The starting design is a 121-residue nanobody modelled against a YegP family protein from Apibacter. All structures and outcomes here are computed rather than measured, with each substitution judged by its predicted interface.

Target sequence: MKHSNNIEKFYFEIYKDEDDVSSSNDRFYFKLKDEDGNSYIRSRPHIHKTNCLKELKSVLRNSKNRERFIIEQPFDNTWRVYLKAGNGEKIANSPCFGTEKDAKNFIKDLKSLSLETLVIDKTE

Starting design: QVQLQESGGGLVQAGGSLRLSCAASGRTDDIAHMGWFRQAPGTEREFVAAISWRGGSTYYADSVKGRFTISIDKAKNTVYLQMNSLKPEDTAVYYCAAFATHIISPSHGYWGQGTQVTVSS

Computed backbone of the complex, before any changes:
């Protein structure tokens, strides 16, 4: 049987979320997904889509630098990954992982991200 | 700068298949992604499928995954959408789109005029 351990194909989606306020106060977000539809990284809220896109580009650039990833253990058996920009600002975080090994593997898998990583804009 | 021409739409019964084609011409050197969107009356334009021009990676909307297959022929600057197991809810105008960046959006890029796909019960 041929080995099929291809690197997870990540892509971003841009979407609106009206959960915080009425539809007149929608915020723009991006999230990172794999080909199975699992979500991994969620952005901060943005009033304007252009700023959401700029932060997404910042994630793509900073993900190439291992030093910009921080692994934290907020609770027992719970691990989370944060990505920081050069100014130290947290620009994205992961969901929780059950082990530190899974968090480290997630960071390794993110090496596939690049400026050519697909972005699907689901707004409009 | 980029011109897109879709073909292959039509009327097909549920469970049937269609193959859409989209030929790109003009300044095609900078195309990073090509894809298909669709729009039914009274709805917003919806992402269907995309393919990365250089790497060949494919991406699908959840509603078509497993039924639709996107592919390219770089020599002909043509993208294809093979649509199998068609359902009435697939009825829409299908638009080919080309993007010079990694961002795929209904608000920018180069667009064809669309081809109607109608799936009857």
């Amino acid at each position: 049987m041929k080995h099929s351990n291809n690197i997870e194909k990540f892509y971003f989606e841009i979407y609106k979320d009206e959960d915080d306020v009425s539809s007149s106060n929608d915020r723009f977000y991006f999230k990172l997904k794999d080909e199975d539809g699992n979500s991994y990284i969620r952005s901060r809220p943005h009033i304007h889509k252009t700023n959401c896109l700029k932060e997404l580009k910042s994630v793509l650039r900073n993900s190439k630098n291992r030093e910009r990833f921080i692994i934290e253990q907020p609770f027992d058996n719970t691990w989370r990954v944060y990505l920081k920009a050069g100014n130290g600002e947290k620009i994205a975080n992961s969901p929780c992982f059950g082990t530190e090994k899974d968090a480290k593997n997630f960071i390794k898998d993110l090496k596939s991200l690049s400026l050519e990583t697909l972005v699907i804009d689901k707004t409009e | 700068q980029v011109q897109l021409q879709e073909s292959g739409g039509g009327l097909v019964q549920a469970g049937g298949s269609l193959r859409l084609s989209c030929a790109a011409s003009g300044r095609t050197d900078d195309i990073a992604h090509m894809g298909w969107f669709r729009q039914a009356p009274g709805t917003e334009r919806e992402f269907v499928a995309a393919i990365s021009w250089r790497g060949g990676s494919t991406y699908y909307a959840d509603s078509v995954k497993g039924r639709f297959t996107i592919s390219i022929d770089k020599a002909k600057n043509t993208v294809y959408l093979q649509m199998n197991s068609l359902k009435p809810e697939d009825t829409a105008v299908y638009y080919c789109a080309a993007f010079a960046t990694h961002i795929i959006s209904p608000s920018h890029g180069y667009w064809g005029q669309g081809t109607q796909v109608t799936v009857s019960s």

Numbering runs sequentially along each chain, not by an antibody scheme. The binder's CDR3 loop lies along a target strand: H102 pairs backbone to backbone with target V119, and I104 with target V119 and D121. Binder H33 in CDR1, Y59 in CDR2 and I104 gather around target L118, while binder R54 forms a salt bridge with target E116. This is the first working design, the one on which substitutions are made until a better one replaces it.

Step 1 combines H33S, I104E and P106H. H33 and I104 rest against target L118, and P106, in CDR3, grazes target D121 and E124. The variant is predicted to be a weaker hit than the working design. No reliable pose emerges, but a charged glutamate would plausibly sit badly against a leucine.

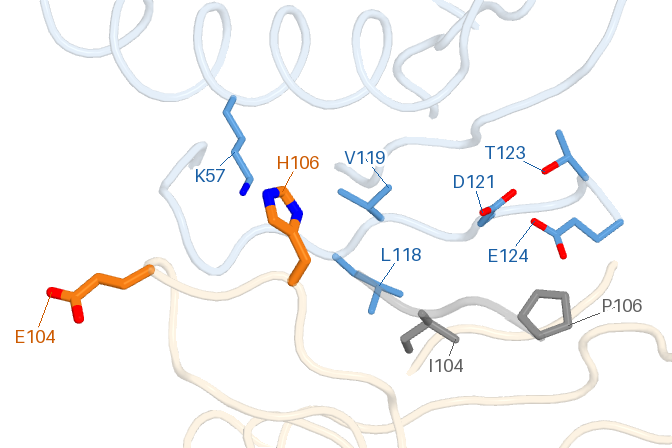
P106H and I104E are laid onto the earlier pose near target L118, V119 and D121, with old side chains gray, new ones orange and target residues blue. These views use one predicted model apiece and draw its polar contacts as dashes; the text follows the consensus of the predictions, so the two can differ.

Step 2 makes Y59S and I103Q. Y59 leans on target Y11 and L118, and I103, in CDR3, on target V119. The prediction reads as a loss for binding. The binder cannot be placed with confidence, perhaps because both substitutions trade hydrophobic surface for polar groups.

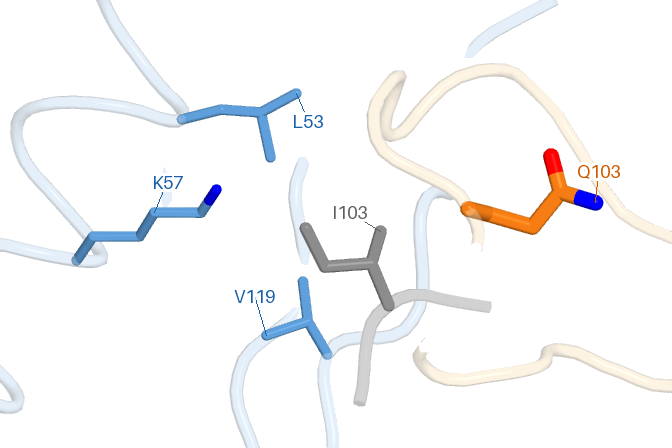
I103Q is laid onto the earlier pose beside target L53, K57 and V119.

Step 3 changes the same two residues through Y59D and I103L, and adds S107N where CDR3 brushes target E124. The set is computed to be unfavorable for binding. There is no dependable pose to inspect, though burying an aspartate against target Y11 and L118 would probably be costly.

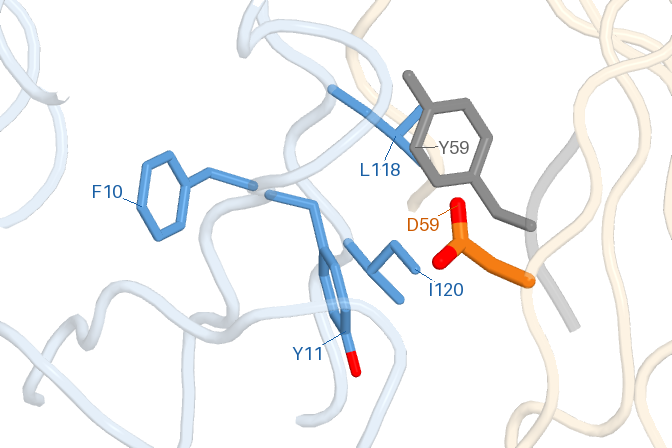
Y59D is shown with target F10, Y11, L118 and I120.

Step 4 tries Y59G and I103V, again at the contacts with target Y11, L118 and V119. According to the model, the pair likely diminishes binding. The pose is uncertain, but losing the ring and shortening the isoleucine may leave too little to pack against the target.

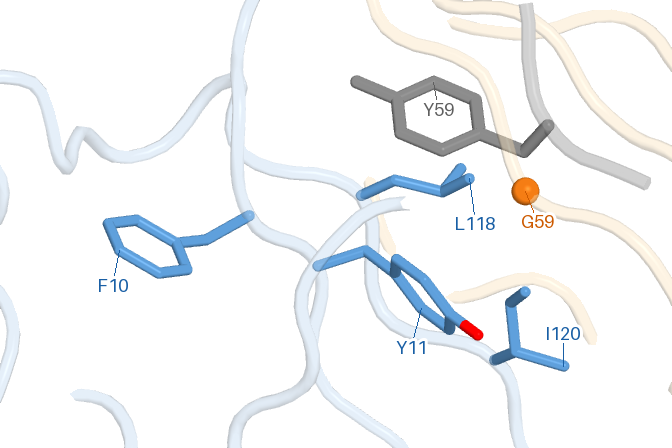
Y59G appears beside target Y11 and L118.

Step 5 brings Y59F, S105I and S107E. Besides the tyrosine at target Y11 and L118, this alters the CDR3 serines that meet target D121 and skim target E124. So edited, the binder is expected to bind less strongly. It finds no convincing pose. Phenylalanine keeps the ring, so the cause could be the missing hydroxyl, or a greasy side chain and a negative charge arriving beside acidic target residues.

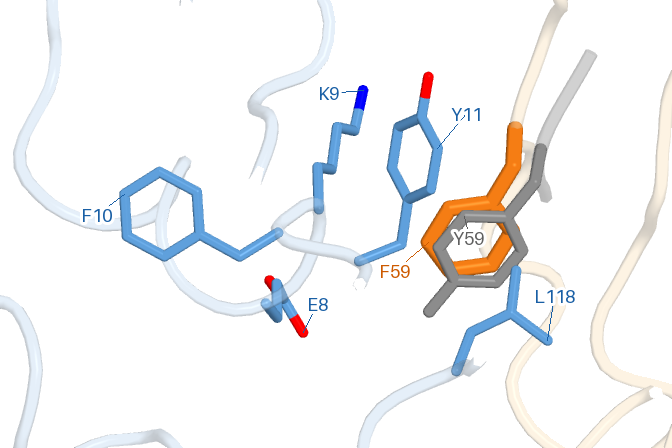
Y59F is drawn among target E8, F10, Y11 and L118.

Step 6 applies H33N and Y59L to two residues that touch target L118, and S107Y at the light contact with target E124. By prediction, this variant may well bind less tightly than the working design. Its contacts cannot be read reliably, although removing both rings could loosen the fit around target L118.

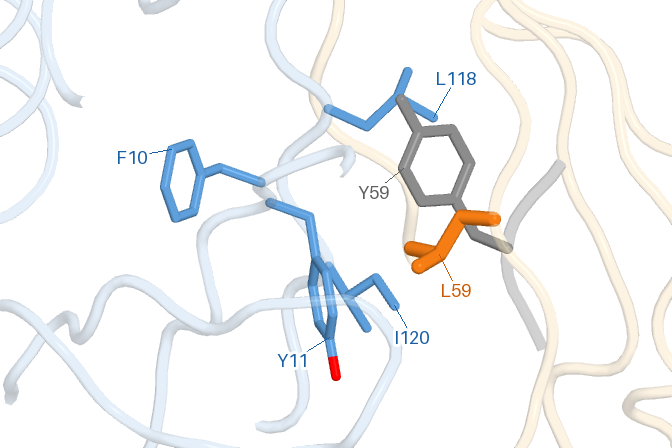
Y59L is seen with target Y11, L118 and I120.

Step 7 pairs H102F with S107K. H102 nestles among target L60, L115, E116, T117 and V119 and hydrogen-bonds to the target L115 backbone, while S107 just reaches target E124. The modelled result is a weaker hit than the working design, with no trustworthy pose. Phenylalanine cannot make histidine's side-chain hydrogen bond, which may matter here, but the lysine could also be responsible.

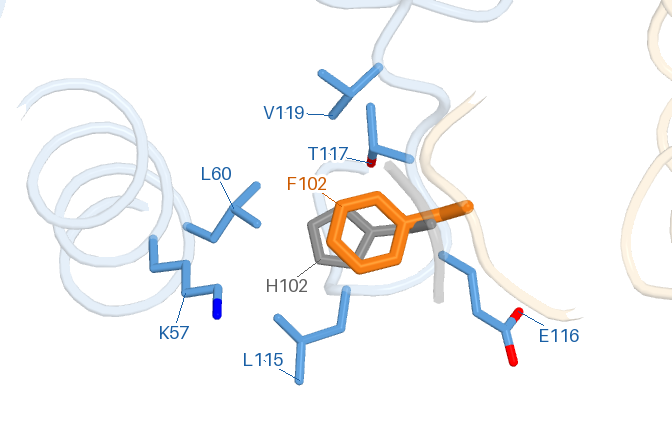
H102F is shown near target L60, L115, E116 and V119.

Step 8 joins Y59F, at target Y11 and L118, to H102I, at target L115 and its neighbors. I read the prediction as a loss for binding. Again the placement is unresolved; a branched isoleucine may fit poorly where a flat ring lay. The starting design remains the working design.

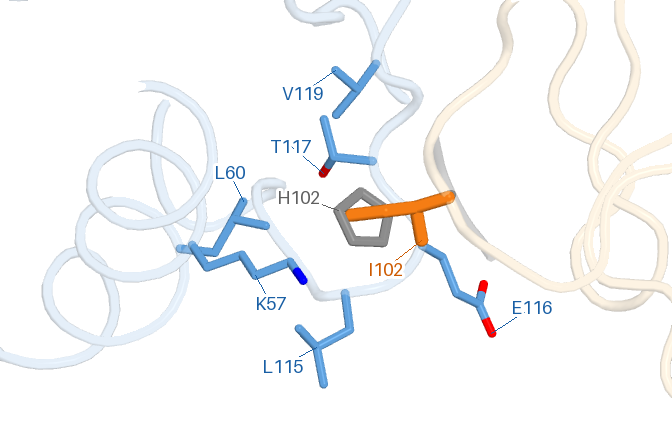
H102I appears with target L60, L115 and V119.

Step 9 makes H102Y, P106G and S107H, replacing that same histidine and the two residues that skim target D121 and E124. The combination is predicted to be neutral for binding and is not kept. Y102 retains the backbone pairing with target V119 but loses the hydrogen bond to target L115, while binder H107 and H108 gain hydrogen bonds to target E124. These gains and losses may cancel.

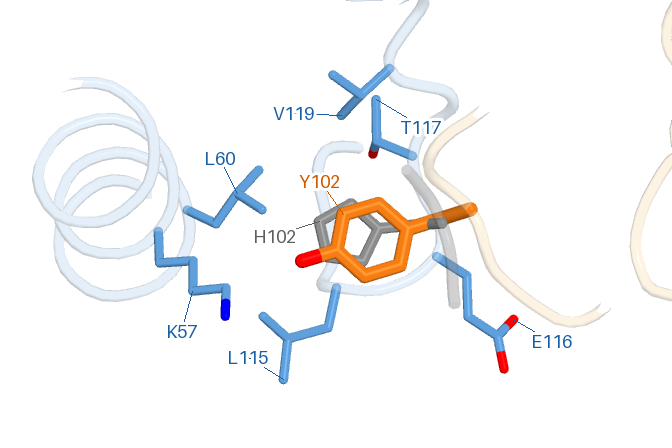
H102Y is drawn beside target L115, E116 and V119.

Step 10 combines H102Y with D30S and P106T. D30, in CDR1, has no lasting target contact, H102 sits against target L115 and V119, and P106 lightly meets target D121 and E124. From what the model says, the trio likely enhances binding, and all three enter the working design. The pose shifts: Y102 holds on to target V119, binder F47 and A50 now press on target L118, and binder Y59 hydrogen-bonds to that leucine's backbone. Neither S30 nor T106 steadily touches the target, so the benefit may come from the reseating. Since H102Y also appeared in step 9, it cannot simply take the credit.

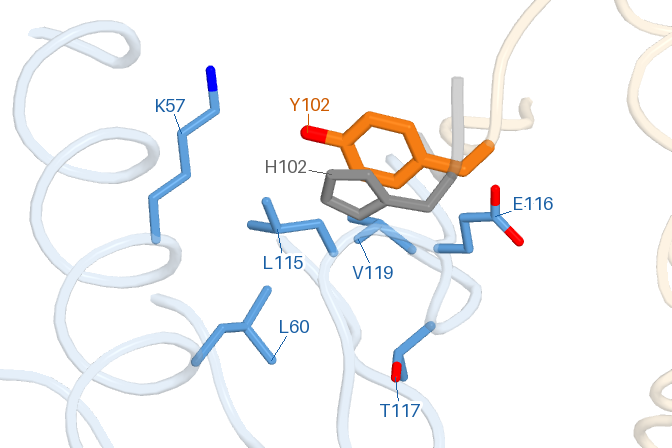
H102Y is shown with target K57, L60 and V119.

Step 11 introduces Y59V and Y102F. Y59 touches target Y11 and L118 and bonds to the latter's backbone, and Y102 lies on target V119. With these substitutions, the binder is expected to bind about as strongly, and the working design stands. In a shifted pose, V59 still reaches target Y11 and L118, and F102 meets target L56, K57 and V119. New hydrogen bonds from binder S52 and K65 to the backbones of target E116 and E35 may offset packing lost by binder F47, A50 and D62. In this setting, neither tyrosine appears indispensable.

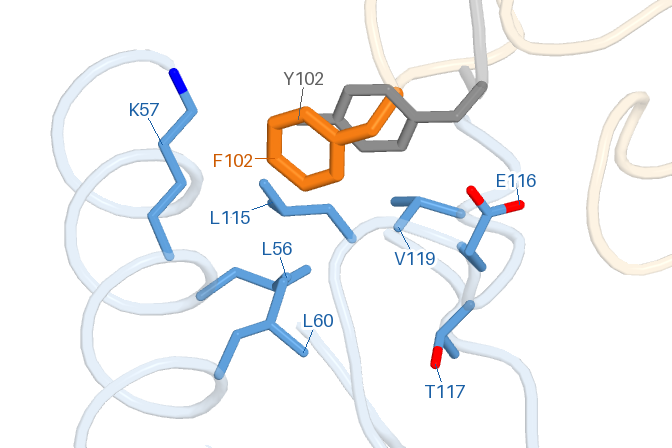
Y102F is seen near target L56, K57 and V119.

Step 12 makes Y59D, Y102G and I104L. The tyrosines cover target Y11, L118 and V119, and I104 touches target L118 and I120 while pairing with the strand. The computed variant may well bind far less tightly than the working design. No credible pose remains. Stripping both rings, adding a charge and reshaping residue 104 probably disrupts the hydrophobic center of the interface.

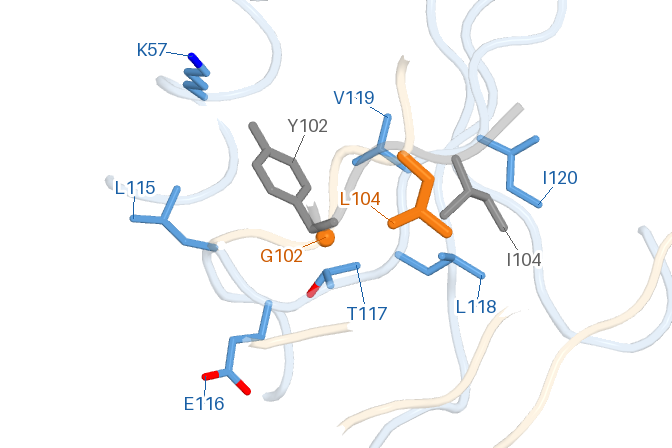
Y102G and I104L are drawn with target L118, V119 and I120.

Step 13 places G56H and T58R in CDR2, where G56 has no regular target contact and T58 only brushes target E8. The variant is predicted to be a comparable hit to the working design and is set aside. H56 grazes target N6, and R58 pairs its backbone with target N6 and E8. Those bonds do not use the arginine side chain, and the contacts do not explain why they bring no gain.

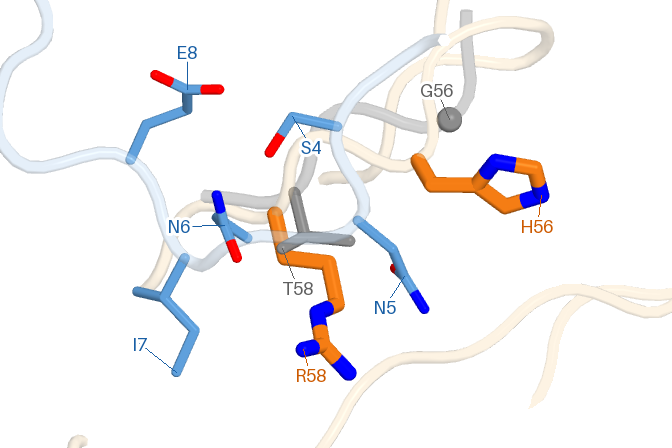
T58R and G56H appear beside target N6, I7 and E8.

Step 14 tries M34V, S52R and H108S. M34 in CDR1 and S52 in CDR2 make no consistent target contact, whereas H108 in CDR3 hydrogen-bonds to target E124. As I read the model, this is a gain for binding, and all three are carried forward. R52 forms a salt bridge with target E116 and bonds to its backbone, while V34 and S108 have no steady target partner. Engaging that glutamate may outweigh the lost H108 bond, the binder A50 contact with target L118 and the binder K65 salt bridge to target E35, though no substitution is tested alone.

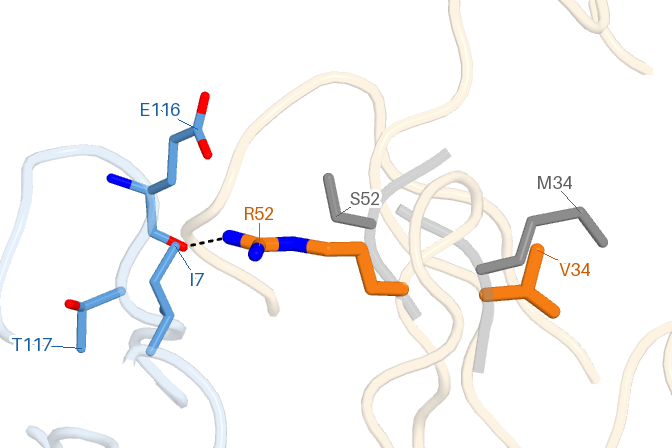
S52R and M34V are shown with target I7, E116 and T117.

Step 15 makes H33Y and R52N, replacing the histidine on target L118 and the arginine bridging to target E116. The pair is predicted to be favorable for binding and is kept. Y33 still rests on target L118 and now hydrogen-bonds to the backbones of target E116 and L118. Binder N52 and Y102 both hydrogen-bond to target E116. Tyrosine's longer reach and these neutral bonds may together more than replace the salt bridge.

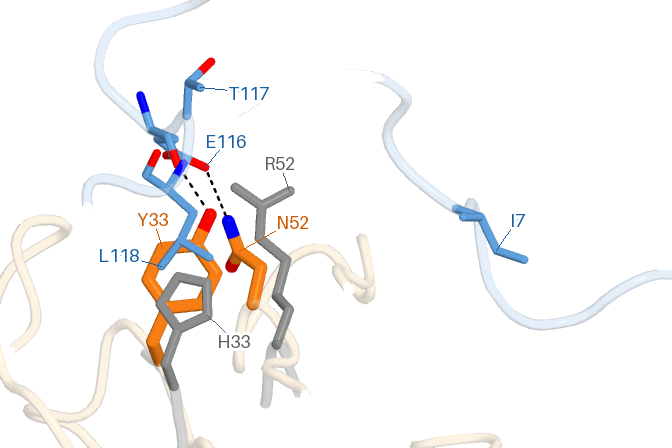
H33Y and R52N are drawn near target E116, T117 and L118.

The design from step 15 is the best overall, carrying D30S, H33Y, M34V, S52N, H102Y, P106T and H108S. It is predicted to bind far better than the start, and its modelled interface is moderately confident.

Final design: QVQLQESGGGLVQAGGSLRLSCAASGRTDSIAYVGWFRQAPGTEREFVAAINWRGGSTYYADSVKGRFTISIDKAKNTVYLQMNSLKPEDTAVYYCAAFATYIISTSSGYWGQGTQVTVSS

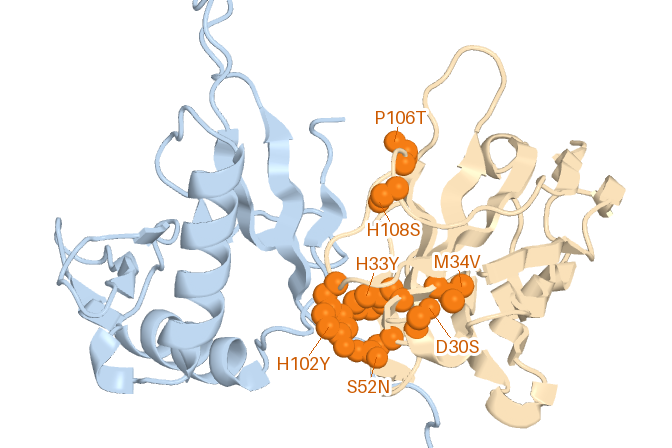
The whole final complex shows the target in pale blue, the binder in pale orange and the side chains that differ from the start as orange spheres.

Against this target, the predictions favor a hydrophobic cluster around target L118 and I120, supplied by binder Y33, F47, A50, Y59 and I104, next to backbone pairing of binder 102 and 104 with target V119 and D121. They favor a ring at binder 102 and hydrogen-bond donors facing target E116, as binder Y33, N52 and Y102 provide; a positive charge at 52 is not required. At the edges, the best design uses small polar residues, with binder S57 and T58 along target N5 to E8, and binder S105 and S107 at target E124.

Because substitutions always came in groups, the warnings are tentative. The predictions disfavor combinations that put an acid at binder 59 or 104, shrink 59 to serine or glycine, replace I103, or remove the ring at 102. They favor keeping the nonpolar center covered and adding hydrogen bonds around it.